# Side-chain preferences at a minibinder interface with FlgN

The surface that the binder covers on the flagellar protein FlgN from Alphaproteobacteria has two parts. One is a largely helical face, where aliphatic and aromatic side chains lie among polar and charged ones. The other is the C-terminal stretch, which runs through a glycine-rich loop and ends in a phenylalanine.

Target sequence: MDARDMIRHFVESMTQLMAVMQREIDLVKQKSFHEIEKLQRHKSQLSKAYETHQARLHQDISVLGALDADERSELRELYARFRETLSENMLALKATQDATDRVIKMIIGGVKKARGITASAPSPIGRSPSGYAAYAQTGGGGGVVGLDRTF

The binder is a 94-residue minibinder with three helices.

Starting sequence: PSPKQRAVAAKLKLIVSGILLEVEEEVAKYKATDSKKELKEILEAVSAYFKEAAQINSEVAKKYAGDEYIQKAVLKEKMRVTKAANQAFLVFLN

The predicted pose of the binder on its target:
Amino acid sequence: MDARDMIRHFVESMTQLMAVMQREIDLVKQKSFHEIEKLQRHKSQLSKAYETHQARLHQDISVLGALDADERSELRELYARFRETLSENMLALKATQDATDRVIKMIIGGVKKARGITASAPSPIGRSPSGYAAYAQTGGGGGVVGLDRTF
Amino acid sequence: PSPKQRAVAAKLKLIVSGILLEVEEEVAKYKATDSKKELKEILEAVSAYFKEAAQINSEVAKKYAGDEYIQKAVLKEKMRVTKAANQAFLVFLN
Repeated sequence: MDARDMIRHFVESMTQLMAVMQREIDLVKQKSFHEIEKLQRHKSQLSKAYETHQARLHQDISVLGALDADERSELRELYARFRETLSENMLALKATQDATDRVIKMIIGGVKKARGITASAPSPIGRSPSGYAAYAQTGGGGGVVGLDRTF
Repeated sequence: PSPKQRAVAAKLKLIVSGILLEVEEEVAKYKATDSKKELKEILEAVSAYFKEAAQINSEVAKKYAGDEYIQKAVLKEKMRVTKAANQAFLVFLN
């Protein structure tokens, strides 16, 4: 697969996932939570495709050398929009979970007044992994790579 | 976890951390250079480092298949590598 094909697949995967994430944002605004649940399988499939293409690109990041400055700028802008859409999508789903949690807590609280029932954690709505949300780990270490690599 | 399991996880973390430090050095070179020749060499070096980290993670995952503690350690290191790759990718798009 040549460098431009690898980048094109990455771009296509971002674009498809952005469309689903934007659809979810719109459904949150409409309070159409049943429709959000219907999207979860498709979103999961697109997230896995994005992760696959992202991983390939990261391991062969030298393929960016095939792009001229205008092409890199276009990719930078698309990637920025993708990250913004991802952030907005996560915030919208978080707000939906918090609203659902409040309703569940009110129902459980009413039952507790009837008799001492311990509140339980609400079930989360379904979700898909996104390419970036799971990668919040920090790196550390020394500056020397000469260690024995036998495991 | 056993002492052996902890030693494997610590060694993996140390090796991956060393590789990611080399990536950080190449990223710093990229930010400092205007030379197109050096840019190509930097991109190729970073690509090789990420391939090396992926290979080591894969080798450990295969050797210790079925070991839940070590599998979790491999996942943590894969996540660190991906974060570093995303950061480098953003720099290289400029």

All structures and all effects on binding described here are computed, and none is measured. Each candidate carries one swap and is compared with the running best, which it replaces only if favored.

## The binder's C-terminal end

Asn94Asp, at the binder's last residue, is favored by the calculation and becomes the running best. The asparagine only grazes target Arg72 and Arg76, whereas the aspartate forms a salt bridge with Arg76. Because the two side chains are nearly the same size, the added negative charge is the likely benefit. Elsewhere, binder Ile56 loses its contact with target Arg149.

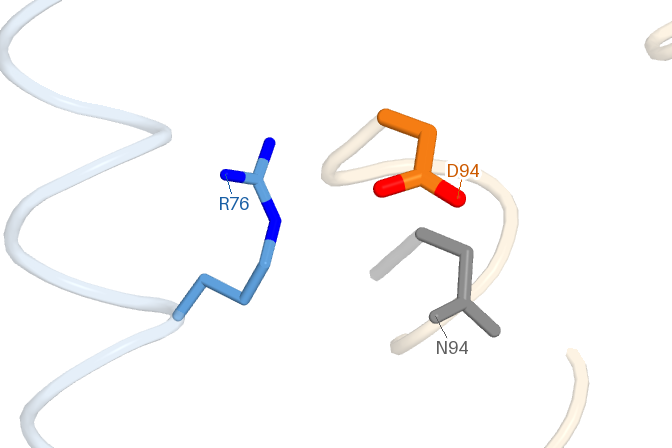
Asn94Asp beside target Arg76, with the old side chain in gray, the new one in orange and the target in blue. In every panel, a dashed line is a polar contact in that particular model; the text counts only contacts that most of the models share.

The calculation disfavors Leu90Phe, in helix 3, so leucine stays. Both side chains rest against target Tyr79, but with phenylalanine the binder repositions. Binder Ser47 changes hydrogen-bond partners, and the backbone of binder Leu93 loses its hydrogen bond to target Arg76. The larger ring may displace the binder without finding a new partner of its own.

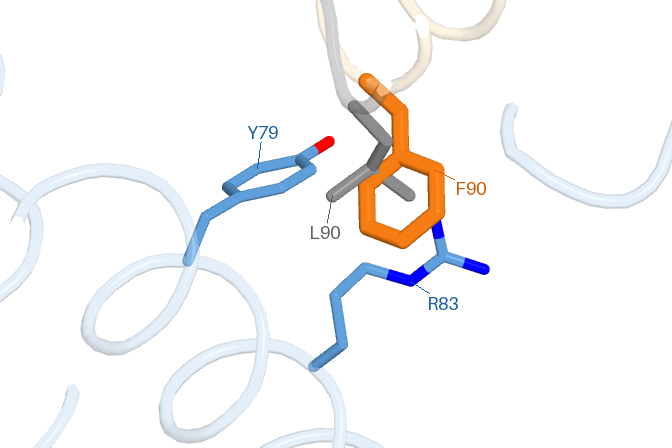
Leu90Phe with target Tyr79 and Arg83.

## The binder's N-terminus and middle helix

Ser2Glu, in the binder's N-terminal loop, is roughly neutral in the calculation and is not kept. Neither residue holds a lasting contact with FlgN, so the new charge has no evident partner. A hydrogen bond from binder Tyr30 to target Arg72 disappears at little apparent cost.

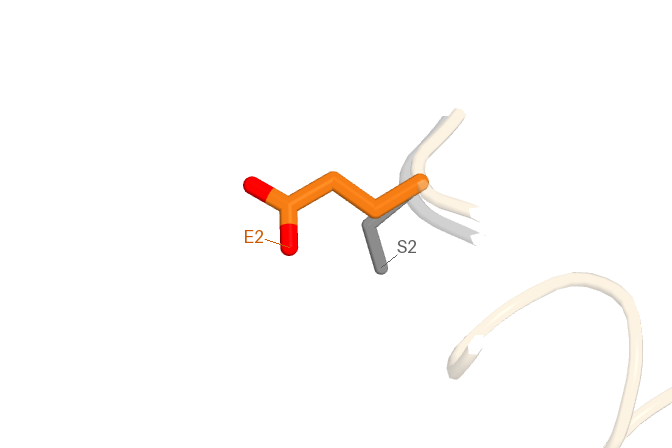
Ser2Glu, with the old binder laid onto the new pose and no target residue near enough to draw.

The calculation is indifferent to Ile56Val in helix 2, and isoleucine remains. Valine is one carbon shorter but still meets the ring of target Phe151, which suggests that either branched hydrophobic side chain can serve here.

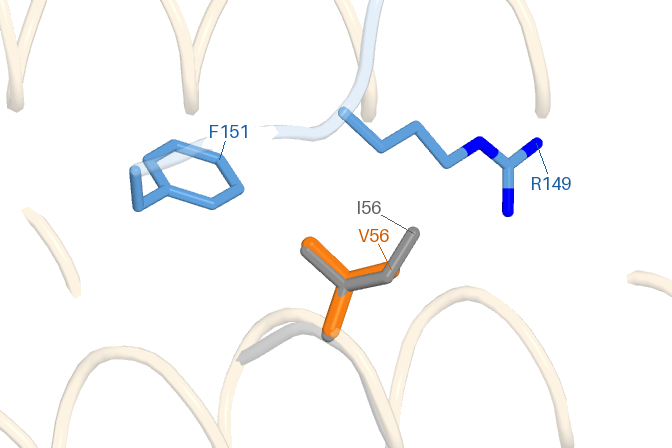
Ile56Val near target Arg149 and Phe151, with the old binder superposed on the new pose.

## The target's helical face and the start of its C-terminal loop

Gln87Val, in helix 3, is strongly favored and is carried forward. Glutamine has no persistent partner, while valine settles against target Thr138. Nearby, binder Lys83 gains contact with target Gln137, and binder Asn86 gains a hydrogen bond to the backbone of target Tyr135. A compact nonpolar side chain may let this stretch of FlgN lie closer along the helix. The gain comes despite lost contacts from binder Tyr30 to target Arg72 and from binder Phe89 to target Ile61.

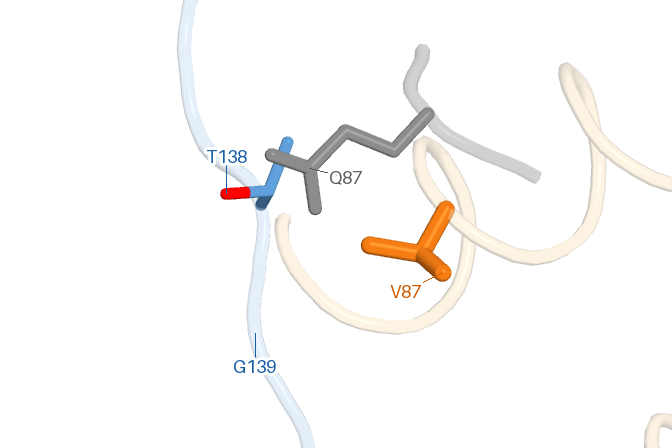
Gln87Val with target Thr138 and Gly139.

In helix 2, Leu43Phe is strongly disfavored and is dropped. Leucine touches target Ser62, and phenylalanine extends to Leu64 and Gly65 as well. The binder moves, however, and among its losses are the hydrogen bonds from its Ser47 to the backbone of target Ser62 and from its Asn86 to target Gln54. The ring's wider reach seems to come at the expense of fit elsewhere.

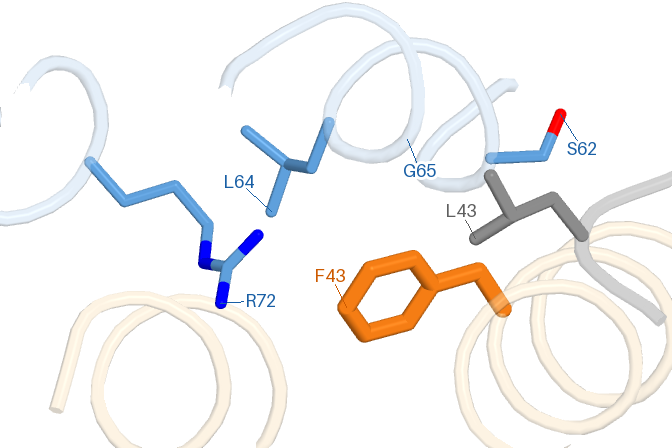
Leu43Phe among target Ser62, Leu64, Gly65 and Arg72.

The candidate carrying Val87Leu is disfavored by the calculation, leaving valine in helix 3. Leucine fails to keep the contact with target Thr138, and the neighboring contacts with target Gln137 and Tyr135 also go. Since neither glutamine nor leucine matches valine, this position appears to depend on a short, beta-branched shape more than on hydrophobicity alone.

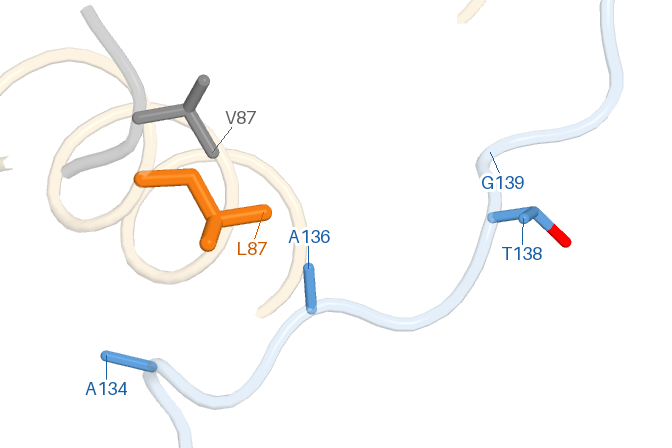
Val87Leu with target Ala134, Ala136, Thr138 and Gly139.

The calculation strongly disfavors Leu93Trp, at the end of helix 3, and the running best stands. Leucine nestles among target Leu64, Arg72, Leu75 and Arg76, with its backbone hydrogen-bonded to Arg76. The tryptophan variant cannot be placed reliably on the target, so its contacts are unknown. The indole may simply be too large for the space.

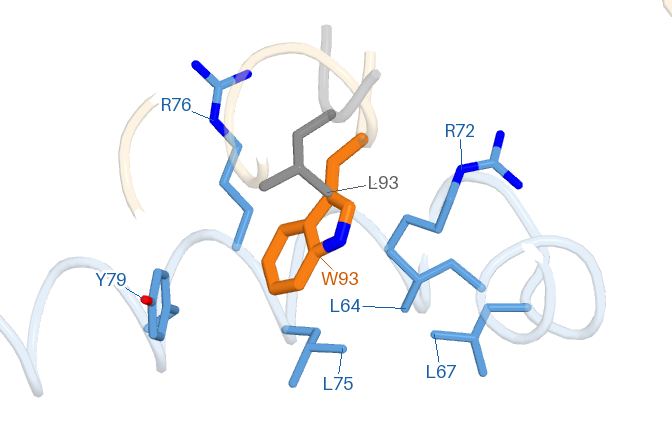
Leu93Trp with target Leu64, Leu67, Arg72, Leu75, Arg76 and Tyr79.

At the binder's C-terminus, Asp94Gln is disfavored, and aspartate is retained. The salt bridge with target Arg76 gives way to glancing contact with Arg72 and Arg76, and binder Asn86 loses its bond to target Tyr135. Both neutral amides thus fall behind aspartate, which supports a role for the charge.

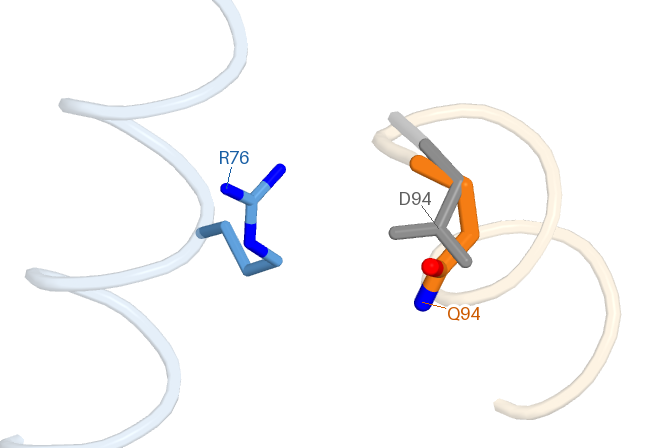
Asp94Gln beside target Arg76.

## The target's glycine-rich loop and hydrophobic patch

Gly18Gln, in helix 1, makes little difference to the calculation and is not adopted. Glycine forms a backbone-to-backbone hydrogen bond with target Gly142, while glutamine instead lies against target Val144. One interaction may roughly compensate for the other.

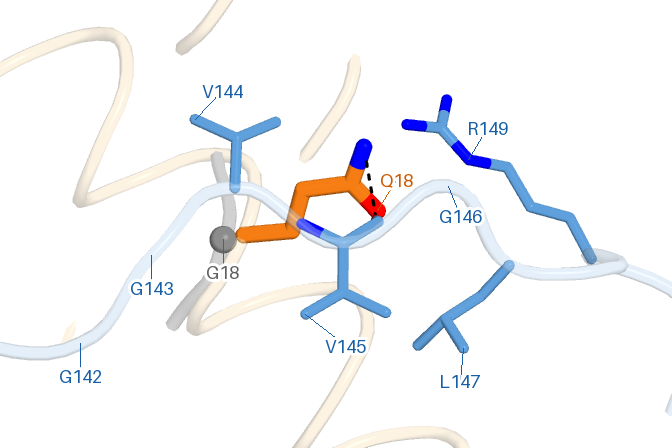
Gly18Gln alongside target residues Gly142 to Leu147 and Arg149.

Phe89Met is favored by the calculation and enters the running best. From helix 3, phenylalanine contacts target Phe10, Leu57, Leu64, Leu75 and Tyr79. Methionine keeps only Phe10, Leu64 and Tyr79, and the salt bridge between binder Asp94 and target Arg76 is lost too. The contacts therefore do not explain the gain, although a flexible side chain might fit this patch with less strain than a rigid ring.

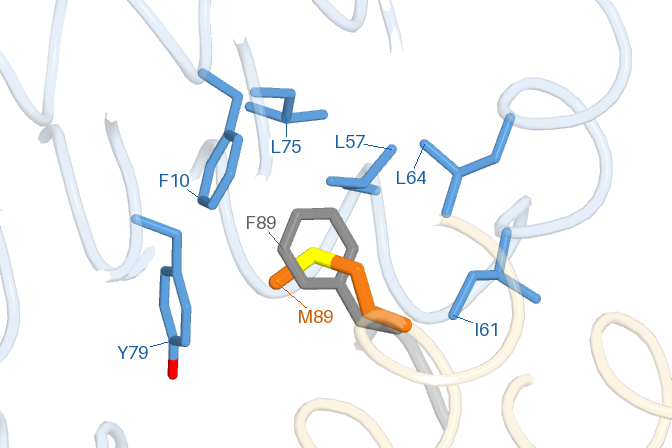
Phe89Met among target Phe10, Leu57, Ile61, Leu64, Leu75 and Tyr79.

## The target's terminal residues

The calculation disfavors Glu52Leu in helix 2, so glutamate stays. Its salt bridge with target Arg149 is beyond leucine, which finds no stable alternative. The binder also changes position, and its Lys11 loses hold of target Asp148. Charge pairing probably helps to align the target's tail.

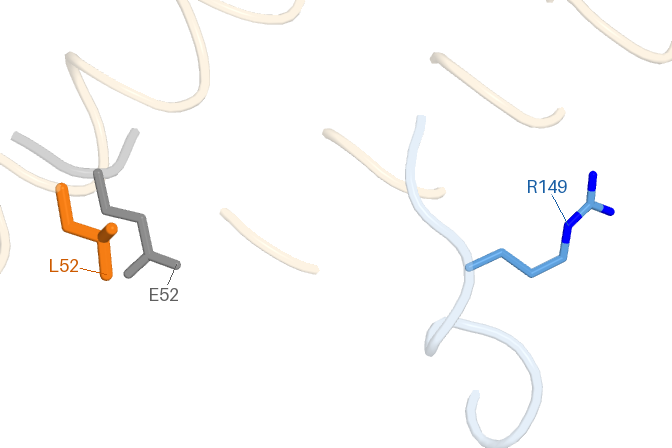
Glu52Leu with target Arg149.

Further along helix 2, Lys63Arg is neither favored nor disfavored, and lysine is kept. Lysine lies against target Phe151 and hydrogen-bonds to its backbone, whereas arginine only brushes it. The binder resettles and sheds contacts with target Gly142, Leu147 and Asp148. The positive charge is conserved, but the contacts do not account for the even result.

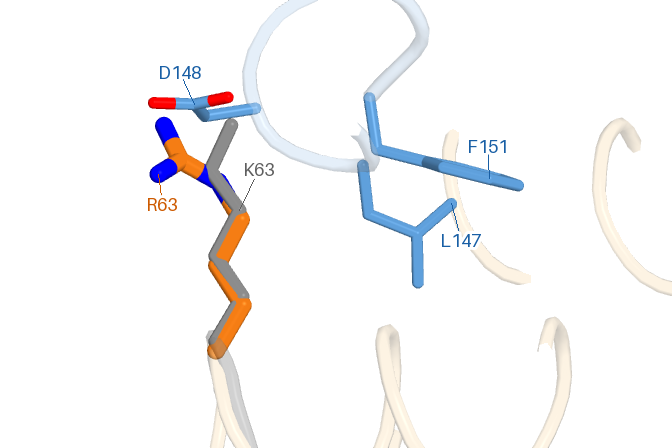
Lys63Arg near target Leu147, Asp148 and Phe151, with the old binder laid onto the new pose.

## Around target Ile61 and Leu64

Leu93Asp is strongly disfavored by the calculation and is discarded. Leucine sits against target Leu64, Arg72, Leu75 and Arg76, while the aspartate variant yields no dependable arrangement of the complex. Despite the nearby arginines, burying a carboxylate beside the target's leucines is likely to be costly. Together with the tryptophan result, this suggests a site that needs both nonpolar character and moderate size.

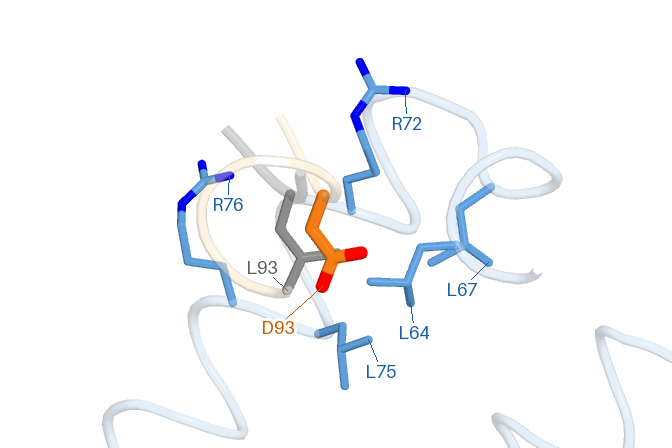
Leu93Asp laid onto the earlier design's pose, with target Leu64, Leu67, Arg72, Leu75 and Arg76.

Next to it in helix 3, Phe92His is strongly disfavored, and phenylalanine remains. The phenyl ring leans on target Ile61. Histidine instead contacts target Leu64 and hydrogen-bonds to its backbone, while the binder loses contacts with target Tyr135, Thr138 and Gly141. The new polar bond apparently cannot make up for the lost hydrophobic contact and these wider changes.

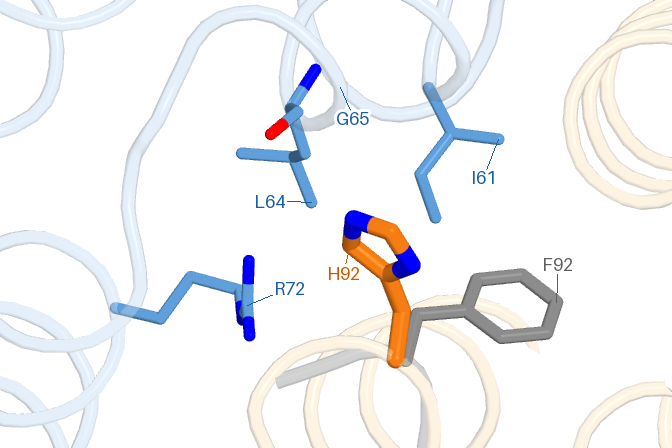
Phe92His with target Ile61, Leu64, Gly65 and Arg72.

## Binder helix 1 and the target's tail

The calculation disfavors Lys11Gly, leaving the running best unchanged. Lysine forms a salt bridge with target Asp148, hydrogen-bonds to the backbones of Asp148 and Thr150, and lies along Asp148, Arg149 and Phe151. Glycine keeps none of this. The binder shifts, and its Leu12, Leu14 and Ile15 each lose a contact with the tail, although its Lys83 now reaches target Phe151. The missing side chain is the likely cause, and glycine may also weaken the helix.

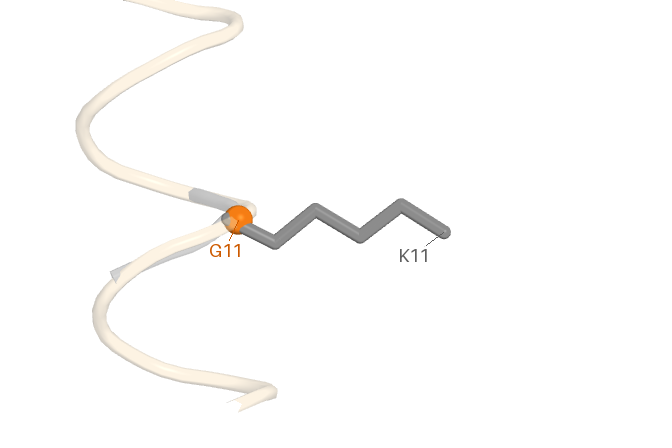
Lys11Gly, with the old binder superposed on the new pose and no target residue close enough to draw.

## The interface as a whole

The best design overall combines Asn94Asp, Gln87Val and Phe89Met. The calculation strongly favors it over the start and predicts its interface with confidence.

Final sequence: PSPKQRAVAAKLKLIVSGILLEVEEEVAKYKATDSKKELKEILEAVSAYFKEAAQINSEVAKKYAGDEYIQKAVLKEKMRVTKAANVAMLVFLD

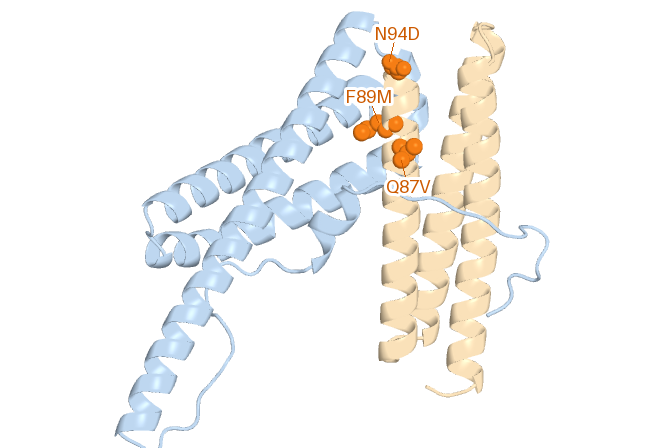
The final complex, with the target in pale blue, the binder in pale orange and the side chains that differ from the start as orange spheres.

On the helical face of FlgN, the predictions favor closely sized nonpolar side chains: binder Met89 against target Phe10, Leu64 and Tyr79, binder Phe92 against target Ile61, and binder Leu93 beside target Leu64 and Leu75. They also prefer aspartate to a neutral amide at binder position 94, although its salt bridge is absent from the final model.

Along the target's C-terminal stretch, they favor a compact valine at binder position 87 against target Thr138. They also favor complementary charges, with binder Lys11 facing target Asp148 and binder Glu52 facing target Arg149. Binder positions 2, 18, 56 and 63 tolerate the swaps tried. The predictions argue against aromatic bulk at binder positions 43, 90 and 93, a longer side chain at 87, polar replacements at 92 and 93, and removal of the charged side chains at 11 and 52.